# Reshaping a minibinder against a BlaI/MecI/CopY family regulator

The target is a transcriptional regulator of the BlaI/MecI/CopY family from Actinomycetota, possibly one domain of the full protein. Its site is mostly helical, with hydrophobic side chains bordered by charged ones. The 74-residue binder meets it through helices 2 and 3.

Target sequence: MEKESRTRKRSKKLGINGLSTLEADILDIVWQHKKITVREVHETMLEEGYIPYTTVMAAMNNMSQKGLLKQNKDGKAYVYSASISRDNTAKAIVDSVVNRILGGVSTPLVSHLLKLKSNDDVEKLLELKKQLNK

Starting binder: SEEFEEEFDRLLRRYRRAVESGASIFERAQIIRRMFRLVEREYRENPDSQAVRNSLLIILPLIEAILEKLEENQ

Computed backbone of the complex, before any changes:
């Protein structure tokens, strides 16, 4: 049981690159509570527009497996809390943007900037990435 | 494209309003990510677009501002 939880944490550190809008909205709700159920998250999200309960439930279970949420039993119900802070999530979001600009697997946007011959732009990107690695 | 520039400008205004209202670093970072996703889409459709370059030049200082706020919070 704990092996699966530790494995999810370790294997999901790099998943921040794929933090969906749905996942971000769920985290924003969860951070406002010490613990919260899928039902309560769903009710909150319905205030902003229709979303199926099963969609929210699946997302929160997946987020728990990815290490973004902690799932615990509180009586007969599962409750969730955030495993990552607002600040660390914000850092991961901007790190993802910088990595994609630098072209992790390929460098299409950096190559575009280099074609325009503005070395200041590339130097700024490298400086930002260095700051993110601190 | 003109549609891209309009969408990007709307997000930039949303970002500026978020800063003025004291929105969290997380909320600001989410807007930056949305702006960047528009840039990626435009780049794929129009790889030689000057609008892509101009938009990236706007995003970089916003990212720097986020990192500065994160360092202040440590």
């Amino acid at each position: 049981m704990e092996k699966e939880s530790r494995t999810r944490k370790r294997s999901k550190k790099l998943g921040i690159n794929g933090l969906s809008t749905l996942e971000a909205d769920i985290l924003d709700i969860v951070w406002q509570h010490k613990k919260i159920t899928v039902r309560e998250v769903h009710e909150t999200m319905l205030e902003e527009g229709y979303i199926p309960y099963t969609t929210v439930m699946a997302a929160m279970n997946n987020m728990s497996q990815k290490g973004l949420l902690k799932q615990n039993k509180d009586g007969k119900a599962y409750v969730y809390s955030a495993s990552i802070s607002r600040d660390n999530t914000a850092k991961a979001i901007v790190d993802s943007v910088v990595n994609r600009i630098l072209g992790g697997v390929s460098t299409p946007l950096v190559s575009h900037l280099l074609k325009l011959k503005s070395n200041d732009d590339v130097e700024k990107l490298l400086e930002l990435k260095k700051q993110l690695n601190k | 494209s003109e549609e891209f520039e309009e969408e990007f400008d709307r997000l930039l205004r949303r970002y500026r309003r978020a800063v003025e209202s004291g929105a969290s670093i997380f909320e600001r970072a989410q807007i930056i990510r949305r702006m960047f996703r528009l840039v990626e889409r435009e780049y794929r459709e129009n790889p030689d677009s000057q609008a892509v370059r101009n938009s990236l030049l706007i995003i970089l200082p916003l990212i720097e501002a986020i990192l500065e706020k994160l360092e202040e919070n440590q």

All structures and outcomes here are computational predictions, with no experimental measurements behind them. Each design makes several swaps in the binder and is compared with the running best, initially the starting binder. Because the swaps come together, any explanation is an inference.

## The hydrophobic face and its charged rim

What happens with R37T, L60H and L70I? Binder Arg37 has no lasting contact, Leu60 rests on target Leu125, and Leu70 lies against target Asp87 and Lys91. The design scores far below the start and cannot be placed reliably on the target. A polar histidine among the target's leucines is a plausible cause.

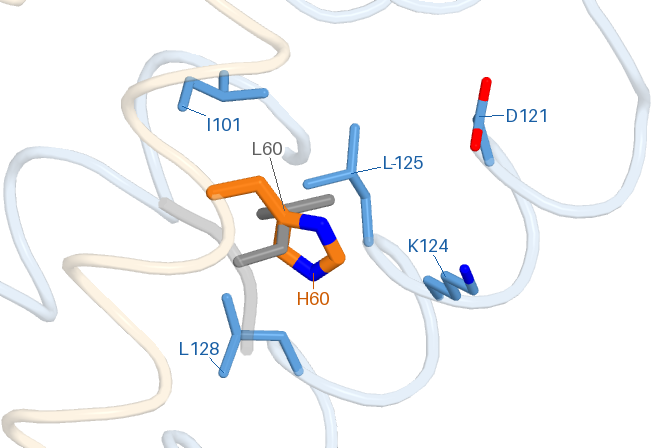
L60H near target Leu125 and Leu128, with the old side chain gray, the new one orange and target residues blue. In every panel, a dashed line is a polar contact in that particular model; the text follows the consensus of the predictions, so the two can differ.

How do A29S, Y43F and E64D fare? Binder Ala29 touches target Ala90 and Ile93. Tyr43 sits against target Pro108, Leu109 and His112, hydrogen bonding to the Pro108 backbone, while Glu64 pairs with target Lys124 and touches Leu128. The result is a predicted loss. Ser29 and Phe43 keep their packing, but phenylalanine lacks the bonding hydroxyl, and Asp64 seems too short to reach its partners. Binder Ile63 and Leu67 also leave target Leu128.

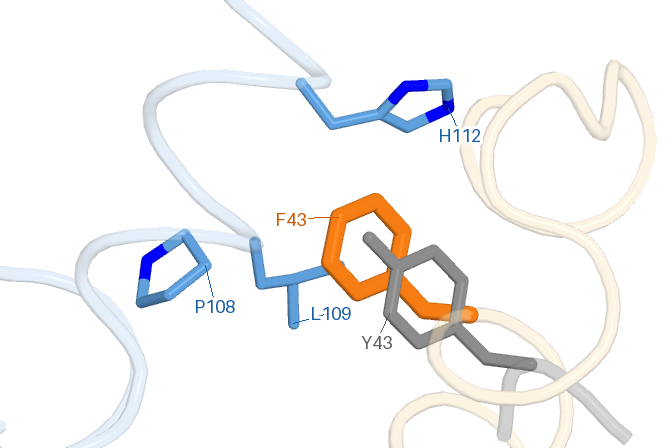
Y43F beside target Pro108, Leu109 and His112.

What about Q30L, E40K and L70S? Binder Gln30 contacts target Ile93, Glu40 forms a salt bridge with target Arg100, and Leu70 covers target Asp87 and Lys91. The design scores level with the start, which stays the running best. Leu30 keeps Ile93, Lys40 faces a like charge, and Ser70 only grazes its neighbors. Either the lost contacts matter little or something offsets them, perhaps binder Ile25 newly touching target Asp87.

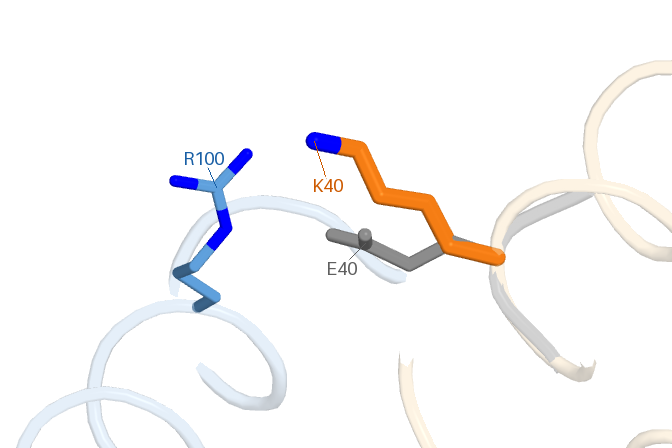
E40K beside target Arg100, with the old binder overlaid on the new pose.

Where do F26Y, S49N, L60Y and N73R lead? Binder Phe26 nestles among target Ala24, Asp28, Trp31, Arg86, Thr89 and Ile93. Ser49 brushes target His112, Leu60 meets target Leu125, and Asn73 hydrogen bonds to target Asp87. This design is inferior by the score, and its placement is uncertain. Either tyrosine could crowd a hydrophobic contact.

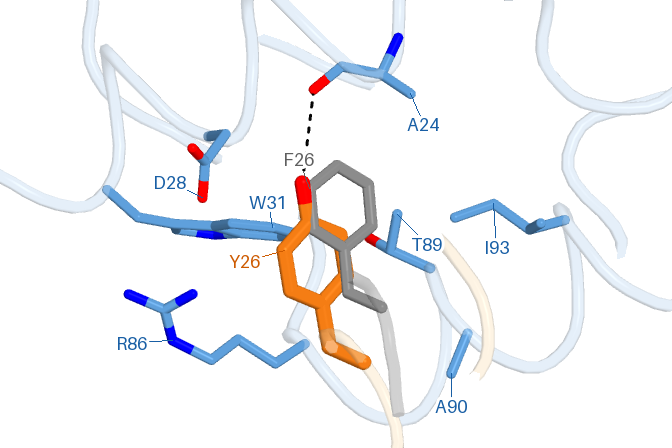
F26Y among target Ala24, Trp31, Arg86, Thr89 and Ile93.

What do E6R, F36L and I63V do? Binder Glu6 makes no regular contact, whereas Phe36 spans target Val97, Arg100, Ile101 and Leu109, and Ile63 meets target Val97, Val98 and Leu128. The design is predicted to bind more weakly, with no dependable pose. Both interface swaps stay hydrophobic but shrink, which may leave the center underfilled.

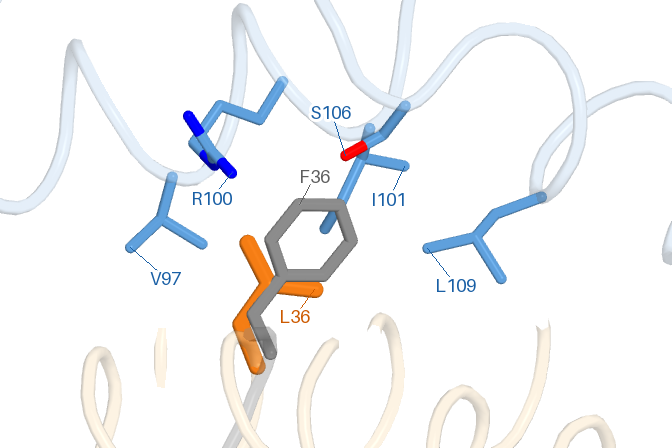
F36L beside target Val97, Arg100, Ile101 and Leu109.

## Along helices 2 and 3

What follows from D9S, R33F and L57Q? Binder Asp9 has no consistent partner. Arg33 lies on target Ile93 and Val97 and hydrogen bonds to the target's Leu19 backbone, while Leu57 touches target Asp121. The design scores above the start, so all three swaps enter the running best. Ser9 remains free, Phe33 rests on Ile93, and Gln57 adds a hydrogen bond to Asp121. An amide probably suits that carboxylate better than leucine does, and removing Arg33 may ease repulsion from target Arg100.

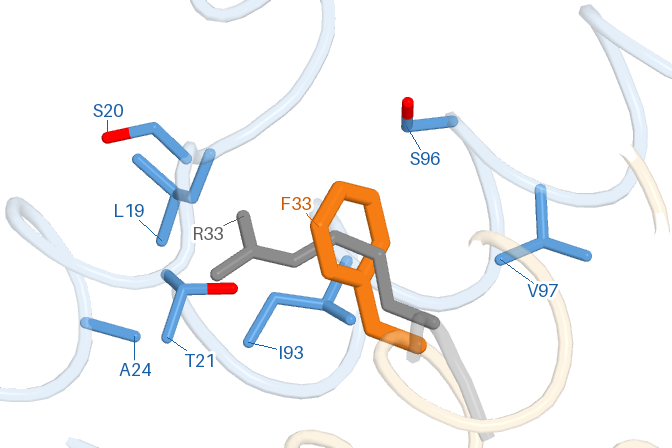
R33F near target Leu19, Ile93 and Val97.

How does the binder respond to Q30E, L56Q and L60M? In the running best, Gln30 touches target Ala24, Leu56 sits among target Ile101, Leu109 and Leu113, and Leu60 only skims target Leu125 and its neighbors. The predicted loss is large. Met60 settles on Leu125, but Glu30 and Gln56 make only glancing contacts. Binder Gln57 loses target Asp121, and Ile63 loses target Val97. A polar group in the hydrophobic pocket around position 56 is a likely culprit.

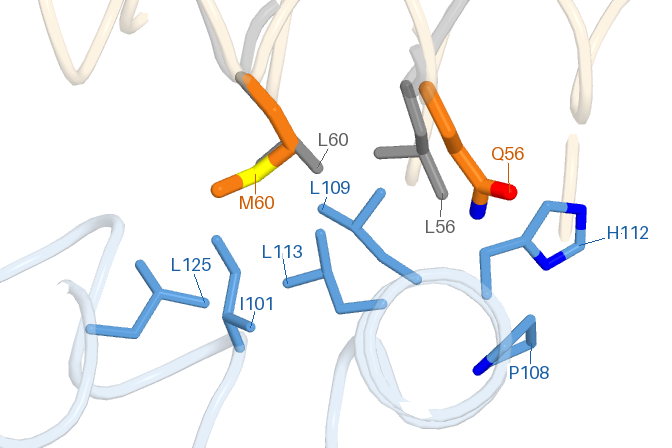
L56Q and L60M near target Ile101, Leu109, Leu113 and Leu125, with the old binder overlaid on the new pose.

What comes of F33D, L56K, I66V and E72R? Binder Phe33 contacts target Ile93, Leu56 fills its hydrophobic pocket, Ile66 touches target Val94, and Glu72 has no stable partner. The design scores below the running best. Asp33 forms a salt bridge with target Arg100, Val66 keeps Val94, and Arg72 stays free. Lys56 makes little contact, and the pose moves, separating binder Tyr43 from target His112 and Gln57 from target Asp121. The cost of charge at 56 may outweigh the new bridge.

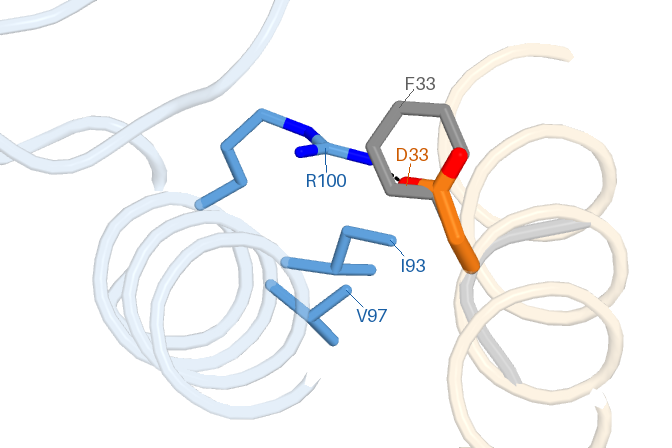
F33D near target Ile93, Val97 and Arg100, with the old binder overlaid on the new pose.

What is the effect of F26M, D48Q and I63K? Binder Phe26 occupies the pocket by target Trp31, Asp48 brushes target His112, and Ile63 lies among target Val94, Val97, Val98 and Leu128. The design is far inferior by the score, and no trustworthy pose emerges. Losing a well-seated ring and putting a charge among valines could each account for that.

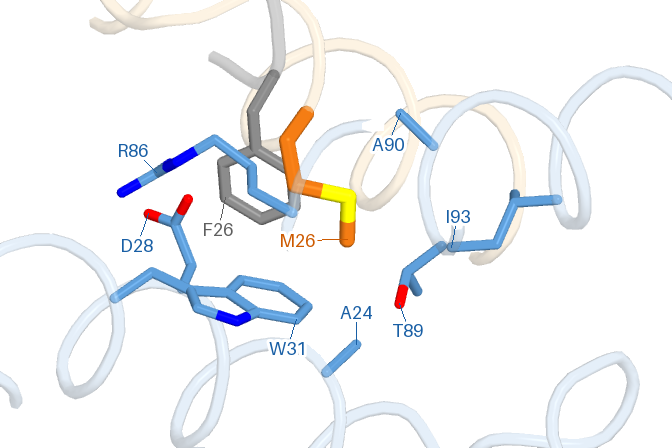
F26M among target Ala24, Trp31, Arg86, Thr89 and Ile93.

And E40R, L56F and E64L? Binder Glu40 and Glu64 pair with target Arg100 and Lys124 respectively, and Leu56 contacts target Ile101, Leu109 and Leu113. Predicted binding is much weaker. Both salt bridges disappear, with Arg40 facing a like charge and Leu64 merely resting on target Lys124 and Leu128. Phe56 loses Leu109, and binder Gln57 loses target Asp121. Since the earlier design with Lys40 scores level, an ill-fitting ring at 56 or the missing acid at 64 seems more likely responsible.

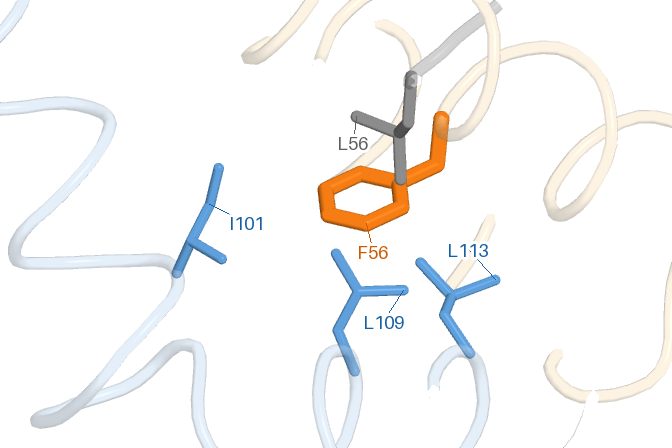
L56F beside target Ile101, Leu109 and Leu113.

How do F26Y, V52Y and Q57E play out? Binder Phe26 sits by target Trp31, Val52 grazes target Leu109 and His112, and Gln57 hydrogen bonds to target Asp121. They bring a predicted loss. Tyr26 keeps most of the pocket, trading target Ala24 for Leu19, and Tyr52 leans on Leu109. Glu57 leaves Asp121, probably because the two acids repel, and binder Glu64 slips off target Leu128.

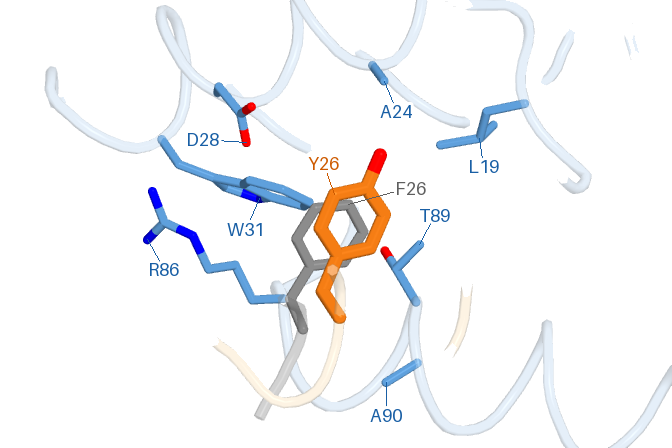
F26Y among target Leu19, Ala24, Trp31, Arg86 and Thr89.

What results from A29P, Q57L and L67I? Binder Ala29 touches target Ala90 and Ile93, Gln57 bonds to target Asp121, and Leu67 meets target Leu128, Gln131 and Leu132. The design scores far below the running best, without a reliable pose. Leu57 is compatible with a pose in the starting binder, so suspicion falls on proline distorting helix 2 or isoleucine fitting poorly at 67.

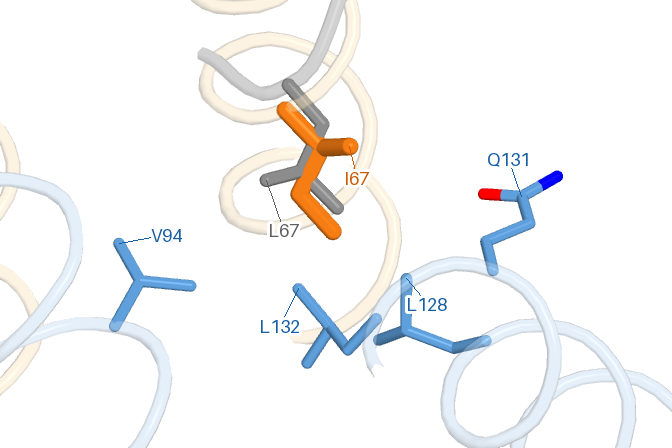
L67I near target Val94, Leu128, Gln131 and Leu132.

## The start of helix 2 and the interface edges

What do I25L, E27R and L62F change? Binder Ile25 touches target Ala90, while Glu27 and Leu62 have no lasting contacts. This design is predicted to bind more tightly and becomes the running best, with all three swaps. Arg27 lies on target Ala24 and forms salt bridges with target Asp25 and Asp28. Leu25 makes only light contact, Phe62 makes no steady one, and binder Ser49 gains a backbone hydrogen bond to target His112. Turning an acid into a base beside two target acids is the likeliest benefit.

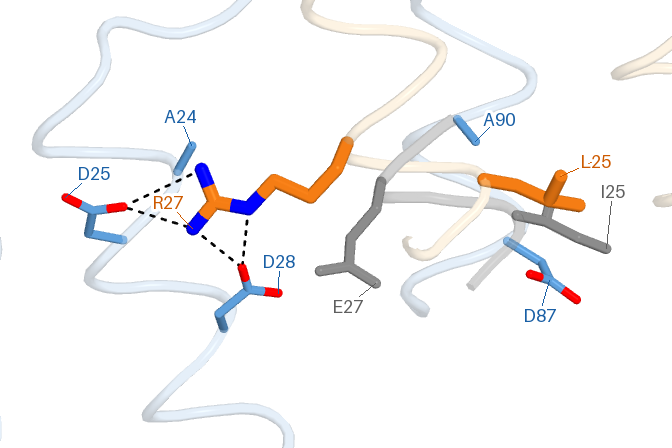
E27R and I25L near target Ala24, Asp25, Asp28, Asp87 and Ala90.

What about E7R, Q30M, F33D and P61D? Binder Glu7 and Pro61 have no regular partners. Gln30 now touches target Leu19 and Ile93, bonding to the Leu19 backbone, and Phe33 contacts target Asn17, Gly18, Ile93 and Val97. The design is superior by the score, and all four swaps carry forward. Arg7 stays free, Met30 rests on target Leu19 and Ala24, Asp33 pairs with target Arg100, and Asp61 pairs with target Lys124. These bridges plausibly outweigh a few lost contacts, and removing proline may steady helix 3. Asp33 here accompanies Leu56, which supports blaming Lys56 for the earlier loss.

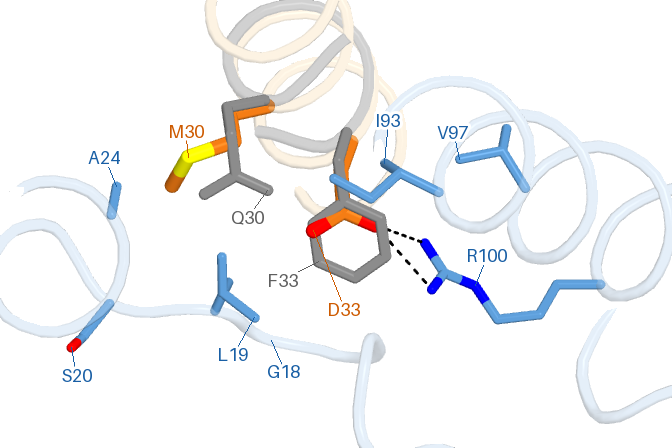
Q30M and F33D near target Leu19, Ala24, Ile93 and Arg100.

How do R27P, M30Y and L70V compare? Binder Arg27 bridges target Asp25 and Asp28, Met30 covers target Leu19 and Ala24, and Leu70 touches target Asp87 and Lys91. A large predicted loss follows. Neither Pro27 nor Tyr30 holds a contact, and Val70 keeps only Lys91. Binder Arg34 also loses a hydrogen bond to target Thr21, suggesting that this end of helix 2 loosens.

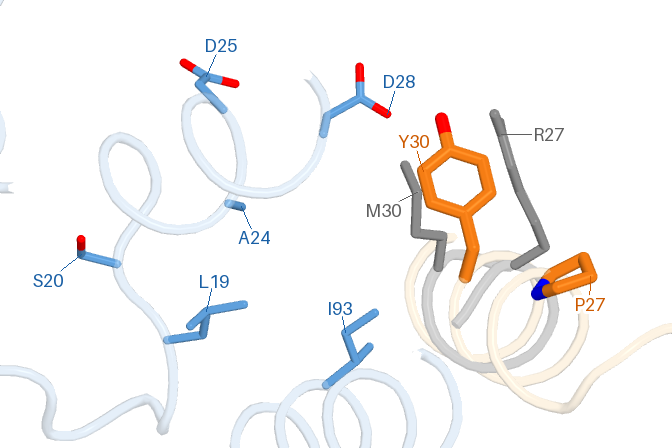
R27P and M30Y near target Leu19, Ala24, Asp25 and Asp28.

What happens with R27H, A29I and D48Q? Binder Arg27 holds the two target aspartates, Ala29 fits against target Ala90 and Ile93, and Asp48 skims target His112. The design is predicted to bind far more weakly, and its position is unresolved. Histidine is shorter than arginine and mostly uncharged, while isoleucine may be too bulky for alanine's space.

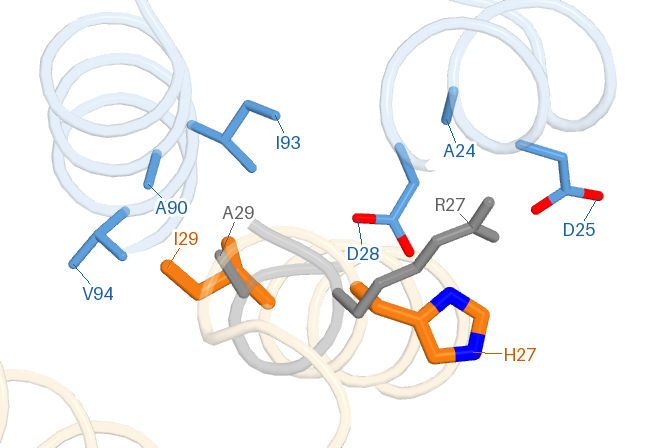
R27H and A29I near target Asp25, Asp28, Ala90 and Ile93.

How do R27Q, A29Y and D48A fare? They replace the same binder residues, facing the target's aspartates, Ala90 and Ile93, and His112 respectively. The design is far inferior by the score and has no dependable placement. Glutamine cannot form salt bridges, and tyrosine probably forces the helices apart.

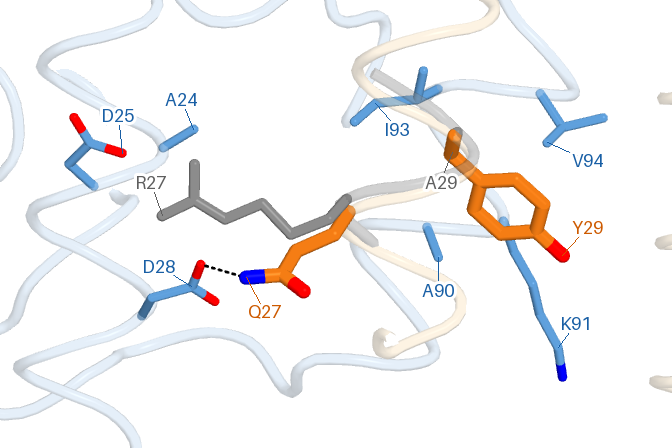
R27Q and A29Y near target Asp25, Asp28, Ala90 and Ile93.

Where do R27Y, Q57P and L70R lead? Binder Arg27 pairs with target Asp25 and Asp28, Gln57 touches target Asp121, and Leu70 meets target Asp87 and Lys91. The design scores far below the running best. Tyr27 holds no contact, while Pro57 still touches Asp121 but may strain helix 3. Arg70 hydrogen bonds to target Asn88 yet sits beside positive Lys91. Binder Tyr43 and Asn73 also lose their hydrogen bonds. The lost bridges at 27 probably contribute.

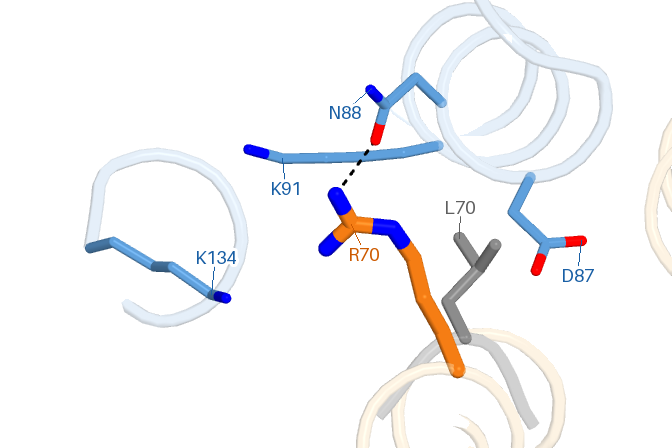
L70R near target Asp87, Asn88, Lys91 and Lys134.

## The interface as a whole

The best design overall carries E7R, D9S, I25L, E27R, Q30M, R33D, L57Q, P61D and L62F. It scores far above the start, and its interface is predicted with confidence.

Its sequence: SEEFEERFSRLLRRYRRAVESGASLFRRAMIIDRMFRLVEREYRENPDSQAVRNSLQIILDFIEAILEKLEENQ

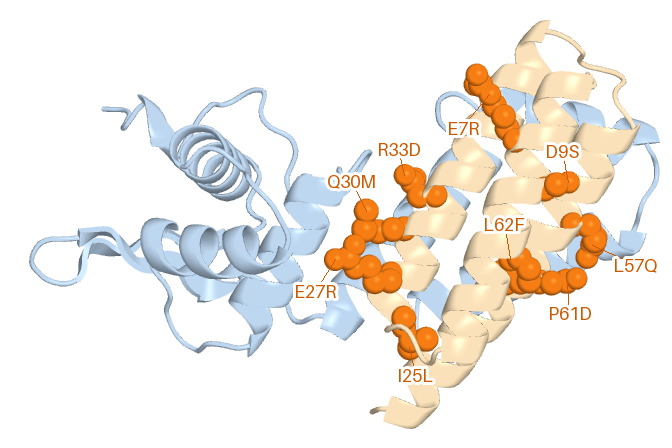
The whole complex, with the target pale blue, the binder pale orange and side chains that differ from the start as orange spheres.

The predictions favor a closely fitted hydrophobic core, although no swap is tested alone. On binder helix 2, that means Phe26 by target Trp31, a small Ala29 against target Ala90 and Ile93, Met30 on target Leu19, and Phe36 over target Val97 and Ile101. Tyr43 adds a hydrogen bond to the target's Pro108 backbone. On helix 3, aliphatic Leu56, Leu60, Ile63, Ile66 and Leu67 cover the target's valines, leucines and Ile101.

Around that core, the predictions favor complementary polar groups: binder Arg27 toward target Asp25 and Asp28, Asp33 toward target Arg100, Asp61 and Glu64 toward target Lys124, and a neutral Gln57 beside target Asp121. Evidence for needing Glu40 or Leu70 is weaker. The predictions disfavor bulk at binder position 29, smaller side chains at 36 and 63, polar or charged ones at 56 and 63, rings at 56 and 60, an acid at 57, and new prolines in the contacting helices.